# Designing a nanobody against a Heliorestis PRC-barrel protein

The target is a PRC-barrel domain-containing protein from Heliorestis.

Target sequence: MLKGRDLLQRPLLESPTGKVLGHITDLVIETEKAKITGLAIETEDHKRKKLLWNKIHIEDDLIYLTAKLDEAEEKEVDEVQEAHEEQERPEVQEESKSLNLSQLRGHNVTTESGKELGEVGDIIFDKDHGKIVALEVSDGLFQDLLTGRLQLPWPDIIHCTTEDITVSNDWKDAW

Starting nanobody, numbered sequentially along the chain: EVQLVESGGGLVQAGGSLRLSCVASGIITDSDFMAWYRQPPGNERDWVATIKGGDTYYADSVKGRFTVSRDNAKNTLYLQMNSLEPEDTATYYCWDVRRNIWGQGTLVTVSS

Predicted complex (target, then binder):
């Protein structure tokens, strides 16, 4: 199990040479699938790229790209889906499709009845498959280093929008 | 507490040779994944060579001229540089890949 922030600023290595390709700046999360689907990186020449997660291998706390950089680069996936029947209903709706970890962090977490639990500090995931198992929720200000951390299983999330997360009322007494 | 210290840099004429050393201080006895990088003046850092266990890898620009090796008894990483060219002028760094520790660098200047 890893936390999403454990990957940030880490070197991305070429396999098998260990050559540094860049460093990880963000994670791309698909909320409907509860998975990390990509990495945002900054290359050594300061270019930003998004890479497919299925081209990433983590071994011994090292992060490898297992394909050529151009083959691992994410296409314009988000622009493709707008060509369909949603032209009248824009909220059909990518808000649940993908988010960066940087966008997800700081989301307000509330119960169905409206009780505020705090804000998202991090994700917890399985490194082998990129499966997200839980959110880490801070009961204080984000800058207080996540004091009073709460691990909220992903299945207990009812809604995840671009700004907010709603969880089961089973969590109303978590603190 | 753990440091990497490069040495062996200096001024050499084109066609010459140098051997760089990188000594690990502290308790690093099993650094099996090490690399050499270089940063030419005013340019970005470039990968030179890697040693991982028994395997070695080289940038195309140095293949056949440079050899990376390791003496585990001395906890020392080496870079043998032969047939040096002015474009090899750079500060050379060693890197312990698993620990993410960089040395301070040693300057190599190749004059024509």
């Amino acid at each position: 199990m890893l936390k999403g922030r454990d990957l940030l600023q880490r070197p991305l290595l070429e396999s098998p040479t260990g050559k540094v390709l860049g460093h990880i700046t963000d994670l791309v999360i698909e909320t409907e699938k509860a998975k990390i689907t990509g990495l945002a990186i900054e290359t050594e020449d300061h270019k930003r790229k998004k890479l497919l997660w299925n081209k990433i291998h983590i071994e011994d706390d090292l992060i490898y790209l297992t394909a050529k950089l151009d083959e691992a680069e994410e296409k314009e996936v988000d622009e493709v889906q707008e060509a369909h029947e949603e032209q009248e209903r824009p909220e059909v709706q990518e808000e649940s499709k993908s988010l960066n970890l940087s966008q997800l962090r700081g989301h307000n977490v509330t119960t169905e009845s409206g009780k505020e639990l705090g804000e998202v500090g991090d994700i917890i995931f399985d490194k082998d498959h990129g499966k997200i198992v839980a959110l880490e929720v801070s009961d204080g200000l984000f800058q207080d280093l996540l004091t009073g951390r709460l691990q909220l299983p992903w299945p207990d999330i009812i809604h995840c929008t671009t700004e907010d997360i709603t969880v089961s009322n089973d969590w109303k007494d978590a603190w | 507490e753990v440091q990497l210290v490069e040495s062996g840099g200096g001024l050499v004429q084109a066609g010459g040779s140098l051997r760089l050393s990188c000594v690990a201080s502290g308790i690093i006895t099993d650094s099996d994944f090490m690399a050499w990088y270089r940063q030419p003046p005013g340019n970005e850092r470039d990968w030179v060579a890697t040693i991982k266990g028994g395997d070695t890898y080289y940038a195309d620009s140095v293949k056949g001229r440079f050899t990376v090796s390791r003496d585990n008894a001395k906890n020392t990483l080496y870079l043998q540089m032969n047939s040096l060219e002015p474009e090899d002028t750079a500060t050379y760094y060693c890197w312990d890949v698993r620990r993410n520790i960089w040395g301070q660098g040693t300057l190599v200047t190749v004059s024509s």

Every structure and effect described here is predicted, and none comes from measurement.

## The three CDRs

What does F33→T/Y57→S/V97→P, one substitution in each CDR, do to the starting nanobody?

It is expected to reduce affinity sharply, so the starting sequence remains the baseline. Originally, F33 lies against target G18 and L62, Y57 against target P16 and T17, and V97 against target L62. With all three replaced, the nanobody cannot be placed reliably, and no single substitution can be blamed.

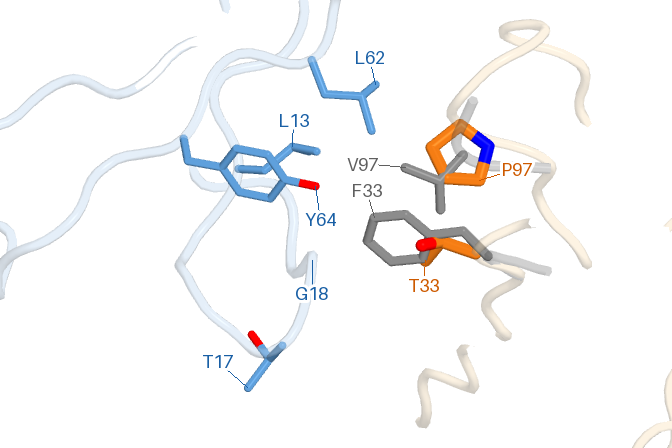
F33→T/V97→P overlaid on the baseline pose, with old side chains gray, new ones orange and target residues, including G18 and L62, blue. Only one of the repeated predictions is pictured each time, with dashes for its possible hydrogen bonds; the discussion ignores those that don't recur across predictions.

How does R98→N in CDR3 fare?

It is a predicted loss. Arginine forms a salt bridge with target D60, whereas the shorter, neutral asparagine only grazes D60 and L62. A new contact between binder V97 and target L13 apparently does not compensate.

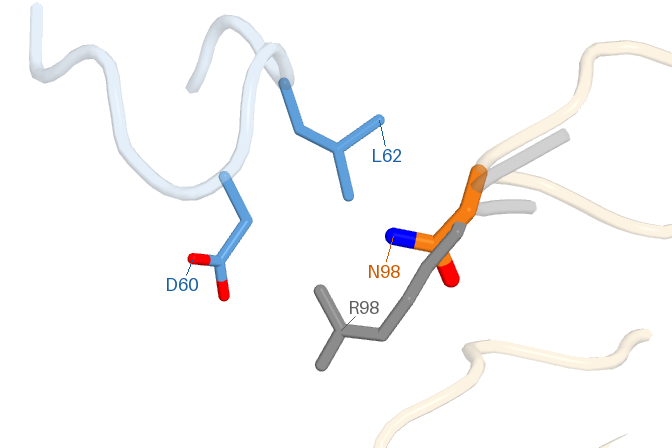
R98→N beside target D60 and L62.

What follows from F33→M/Y57→L/R98→V?

The calculation strongly disfavors it. The rings that meet target G18, L62, P16 and T17 disappear together with the charge paired with target D60. No dependable binding mode emerges to show which change matters most.

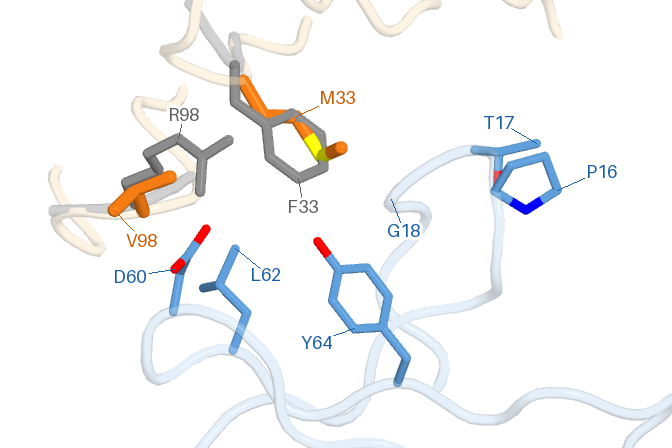
F33→M/R98→V overlaid on the baseline pose near target G18, D60 and L62.

How does Y57→L/W95→D/N100→S compare with the baseline?

It is a far poorer predicted binder, with uncertain placement. In the baseline CDR3, W95 covers target P11, L13 and V20, and N100 also touches P11. A small, charged aspartate plausibly suits that nonpolar patch badly, though the other substitutions may contribute.

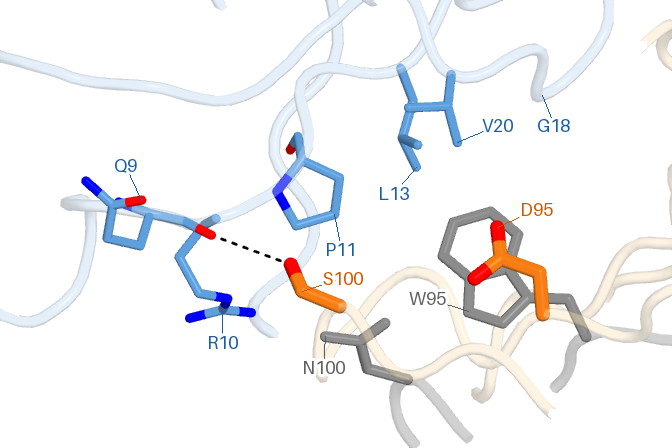
W95→D/N100→S with target P11, L13 and V20.

What is the effect of T50→I/V97→A/N100→K?

A large loss is predicted. The baseline's T50, in CDR2, hydrogen-bonds to the backbone of target T17, while V97 and N100 meet target L62 and P11, respectively. Isoleucine has no hydroxyl to offer, but the modelled complex is too uncertain to separate the three effects.

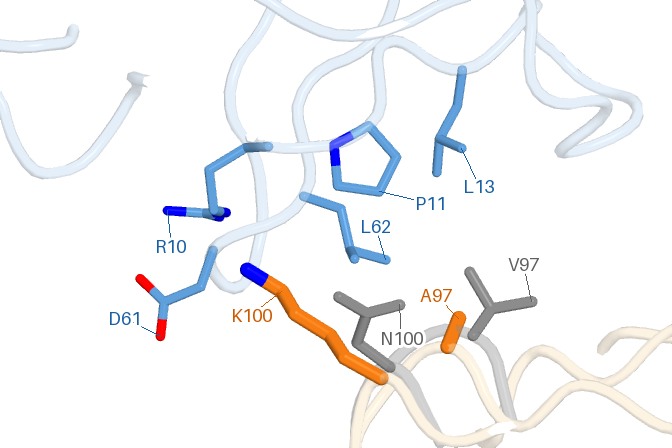
V97→A/N100→K overlaid on the baseline pose near target P11, L13 and L62.

## CDR1 and CDR2

What happens with F33→I alone?

This CDR1 substitution is predicted to be very harmful. Phenylalanine rests on target G18 and L62, but the isoleucine design finds no convincing fit. Both residues are hydrophobic, so shape is the likelier issue: isoleucine branches right beside the backbone.

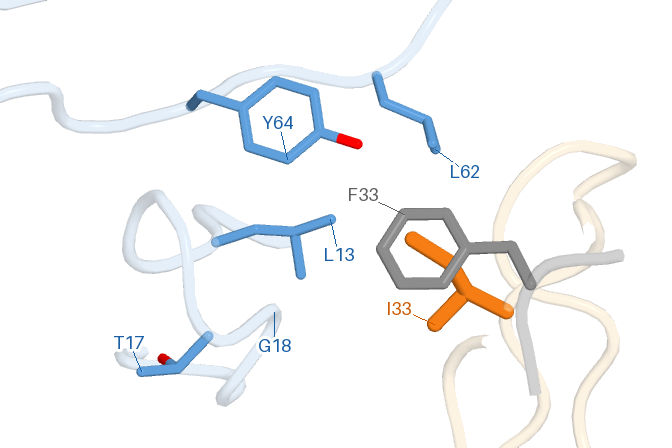
F33→I with target L13, G18 and L62.

And T50→A on its own?

Affinity is expected to fall steeply. Threonine both nestles against target T17 and hydrogen-bonds to its backbone, and with alanine the binding mode becomes unclear. This suggests that the small polar side chain helps anchor CDR2 to the target loop.

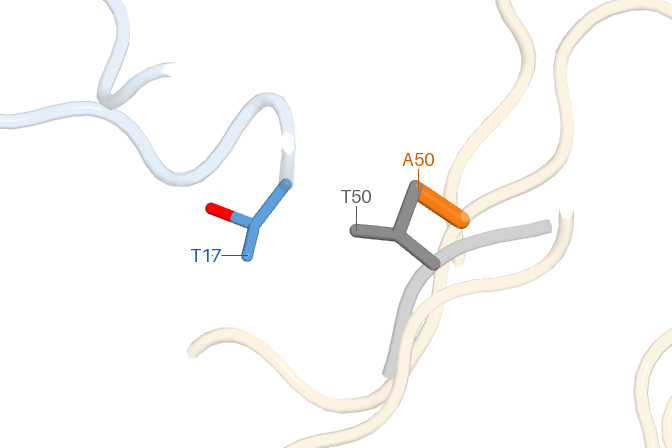
T50→A beside target T17.

Where does F33→R/K52→R/Y57→H stand?

It is heavily disfavored, and its position on the target is unresolved. A charge replaces the ring facing target G18 and L62, and a smaller ring replaces the one on target P16 and T17. Either could be costly, as could changing CDR2's K52, which only brushes target Y64.

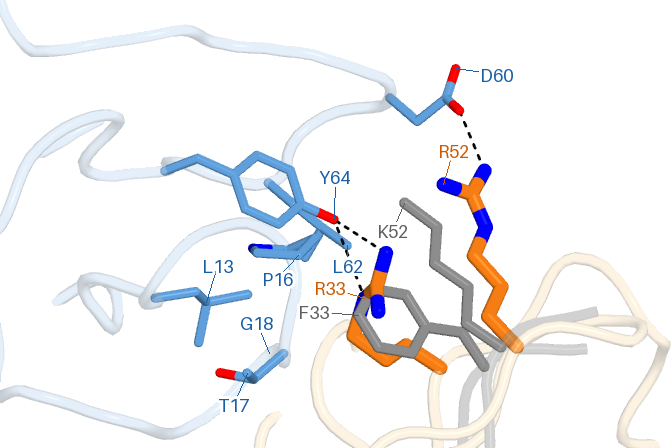
F33→R/K52→R with target G18, D60, L62 and Y64.

What about F33→W/K52→R/Y57→G?

The result is a large predicted loss, without a trustworthy pose. Tryptophan may crowd target G18 and L62, and glycine leaves no side chain for target P16 and T17. The part played by binder R52 cannot be separated from these.

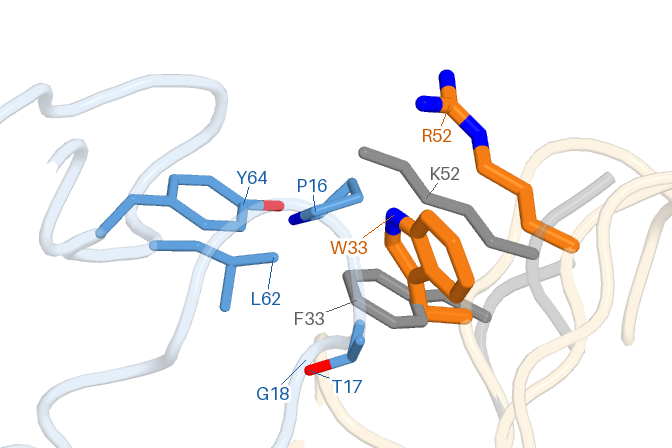
F33→W/K52→R overlaid on the baseline pose near target G18, L62 and Y64.

What does K52→L do by itself?

It is expected to reduce affinity greatly. Lysine makes only glancing contact with target Y64, yet with leucine the nanobody has no well-defined placement. The contacts do not explain so large an effect.

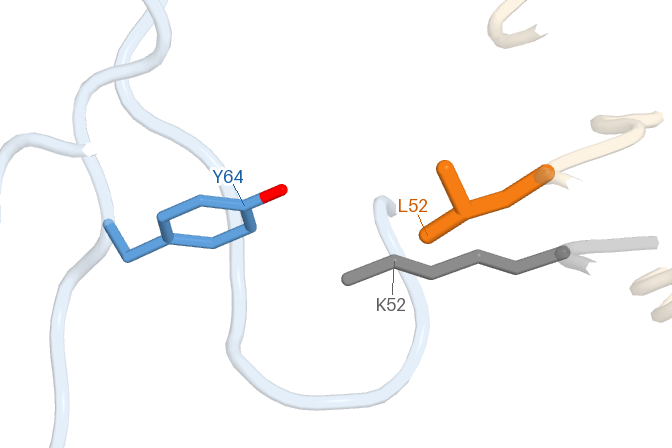
K52→L beside target Y64.

How does the calculation treat F33→L?

It is favored, and this design becomes the baseline. Leucine keeps the contact with target L62 and gives up G18. Binder T50 shifts its packing from target T17 to G18, V97 reaches target L13, and K52 takes over from R98 in the salt bridge with target D60. Smaller than phenylalanine and branched farther out than isoleucine, leucine may let its neighbors settle more comfortably.

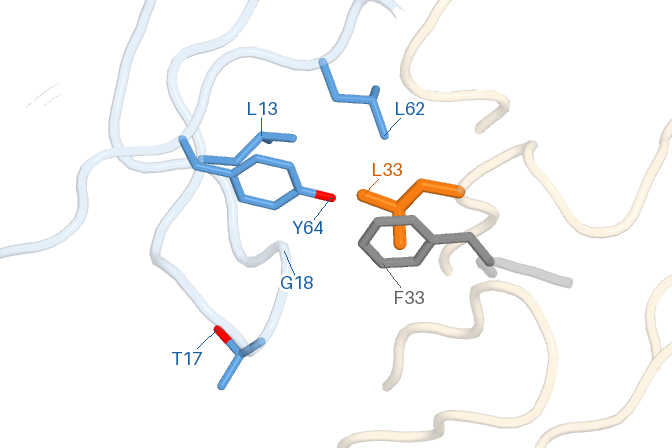
F33→L with target L13, G18 and L62.

## Around target D60 to Y64

With binder L33 in place, what comes of Y57→F/V97→I/R98→K?

This is a much poorer predicted binder than the baseline. F57 still lies on target P16 and T17, while I97 retains target L13 but loses L62. K98 keeps arginine's contact with target D61, adds a salt bridge to it and touches L62. Binder T50 moves its packing from target G18 back to T17. These modest changes do not readily account for the size of the loss.

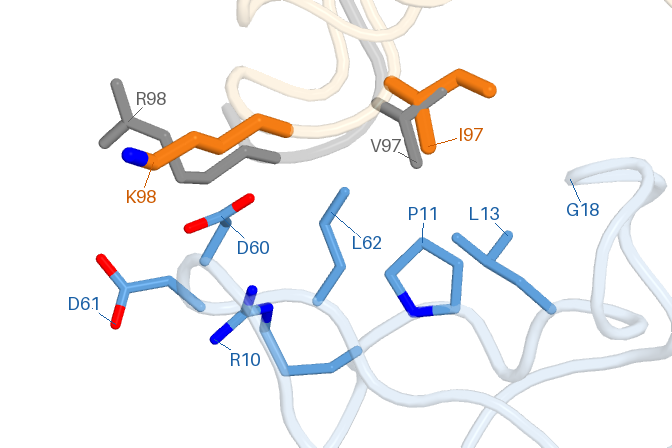
V97→I/R98→K with target L13, D61 and L62.

What is predicted for K52→A in CDR2?

It is strongly disfavored. In this baseline, lysine lies against target D60 and L62 and pairs with the charge of D60. Alanine lacks both the reach and the charge, and no reliable complex results. Since leucine was also disfavored before that salt bridge appeared, polarity here may matter more than one particular pairing.

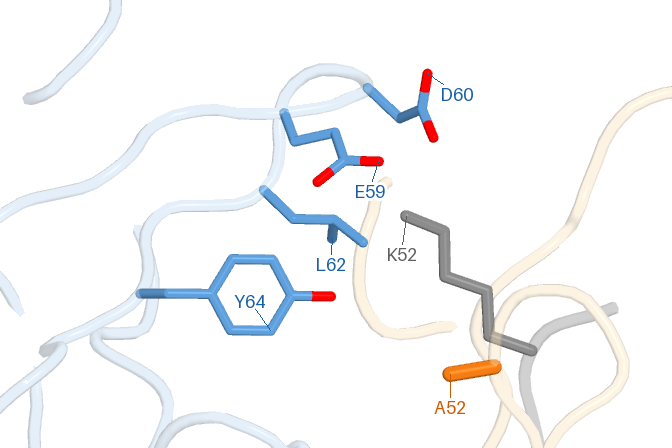
K52→A overlaid on the baseline pose near target D60, L62 and Y64.

How does D32→S/K52→H/V97→A fare?

It is expected to enhance affinity, and all three substitutions join L33 in the baseline. Binder position 32, in CDR1, has no persistent target contact before or after. H52 gives up target D60 and L62 and merely skims Y64, while A97 trades packing against target L13 and L62 for faint contact with R10, P11 and L62.

Elsewhere, binder L33 gains target G18, N100 regains target P11, and T50 packs against target T17 instead of G18. Smaller side chains may let the loops reseat, or removing D32 may ease repulsion from an acidic target, but no substitution can be credited individually.

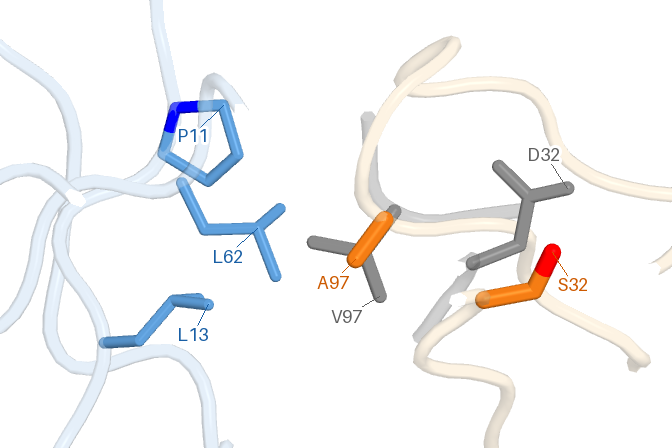
D32→S/V97→A with target P11, L13 and L62.

## The CDRs and the interface rim

What does T50→D/H52→F/N100→L do to this baseline?

It is predicted to be severely harmful, leaving the binding geometry in doubt. Aspartate normally cannot donate a hydrogen bond as threonine can, which may disrupt the link to the backbone of target T17. The nonpolar replacements for H52, near target Y64, and N100, on target P11, could also contribute.

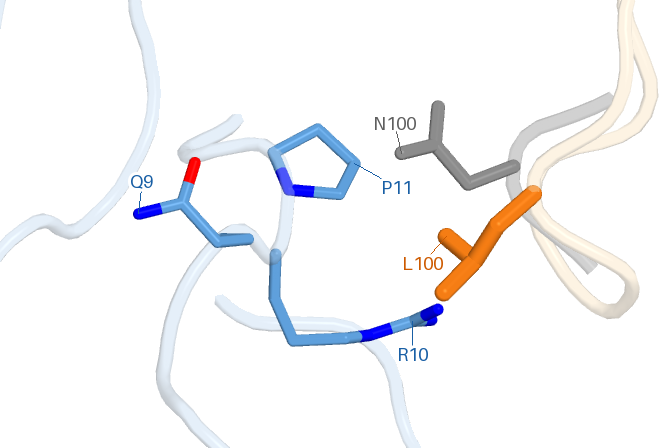
N100→L overlaid on the baseline pose near target Q9, R10 and P11.

What is the effect of N100→D in CDR3?

Predicted affinity is about unchanged, and the baseline keeps asparagine. Aspartate preserves the contact with target P11 and adds a hydrogen bond to target H23. The cost of drawing a charged group out of water may offset that bond.

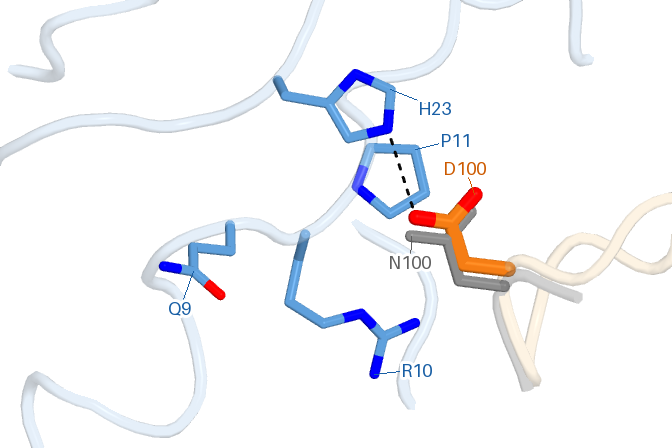
N100→D with target P11 and H23.

And M34→L in CDR1?

It is predicted to be harmless but brings no clear gain, so it is not kept. Neither side chain steadily touches the target, which may be why the swap is tolerated. Binder R98 picks up a contact with target L62, to no evident effect.

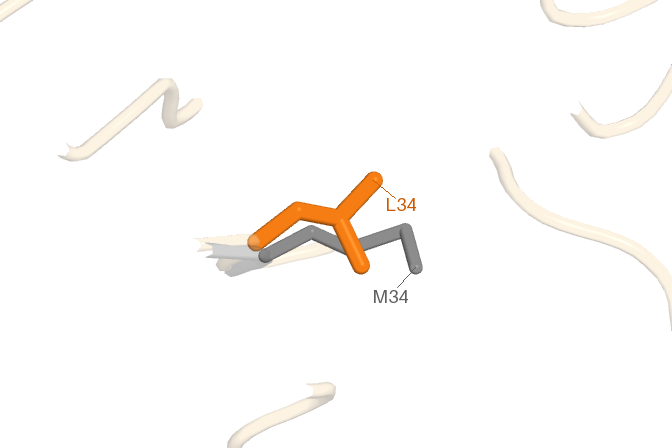
M34→L, with no target residue close enough to be drawn.

## The whole interface

The best design overall carries D32→S/F33→L/K52→H/V97→A. It is a far better predicted binder than the starting nanobody, and its interface is modelled with confidence.

Final sequence: EVQLVESGGGLVQAGGSLRLSCVASGIITDSSLMAWYRQPPGNERDWVATIHGGDTYYADSVKGRFTVSRDNAKNTLYLQMNSLEPEDTATYYCWDARRNIWGQGTLVTVSS

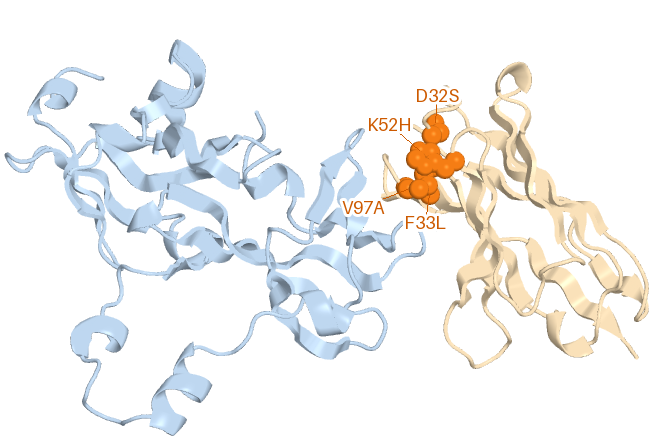
The final complex, with the target pale blue, the binder pale orange and the side chains that differ from the start as orange spheres.

The predictions favor a binder that holds the target loop from P16 to V20. Binder T50 and framework Y37 hydrogen-bond to the backbone of target T17 and V20, respectively, while the aromatic Y57 and framework W47 together cover target P16, T17 and K19. Alongside, the large ring of binder W95 spans target P11, L13 and V20, and leucine is the preferred residue at binder position 33, against target G18 and L62. Single substitutions support the choices at 33 and 50, whereas the case for the aromatics rests on modelled contacts and, for Y57 and W95, combined substitutions.

Around this core, the calculation favors keeping binder R98, which ends up against target D61, hydrogen-bonding to the backbone of D60 and, through its own backbone, to target R10. Binder position 52 appears to suit lysine or histidine, the latter favored together with S32 and A97, and position 100 accepts asparagine or aspartate. The predictions argue against isoleucine at 33, alanine at 50, leucine or alanine at 52 and asparagine at 98, and against assuming that an extra salt bridge or hydrogen bond will bring a gain.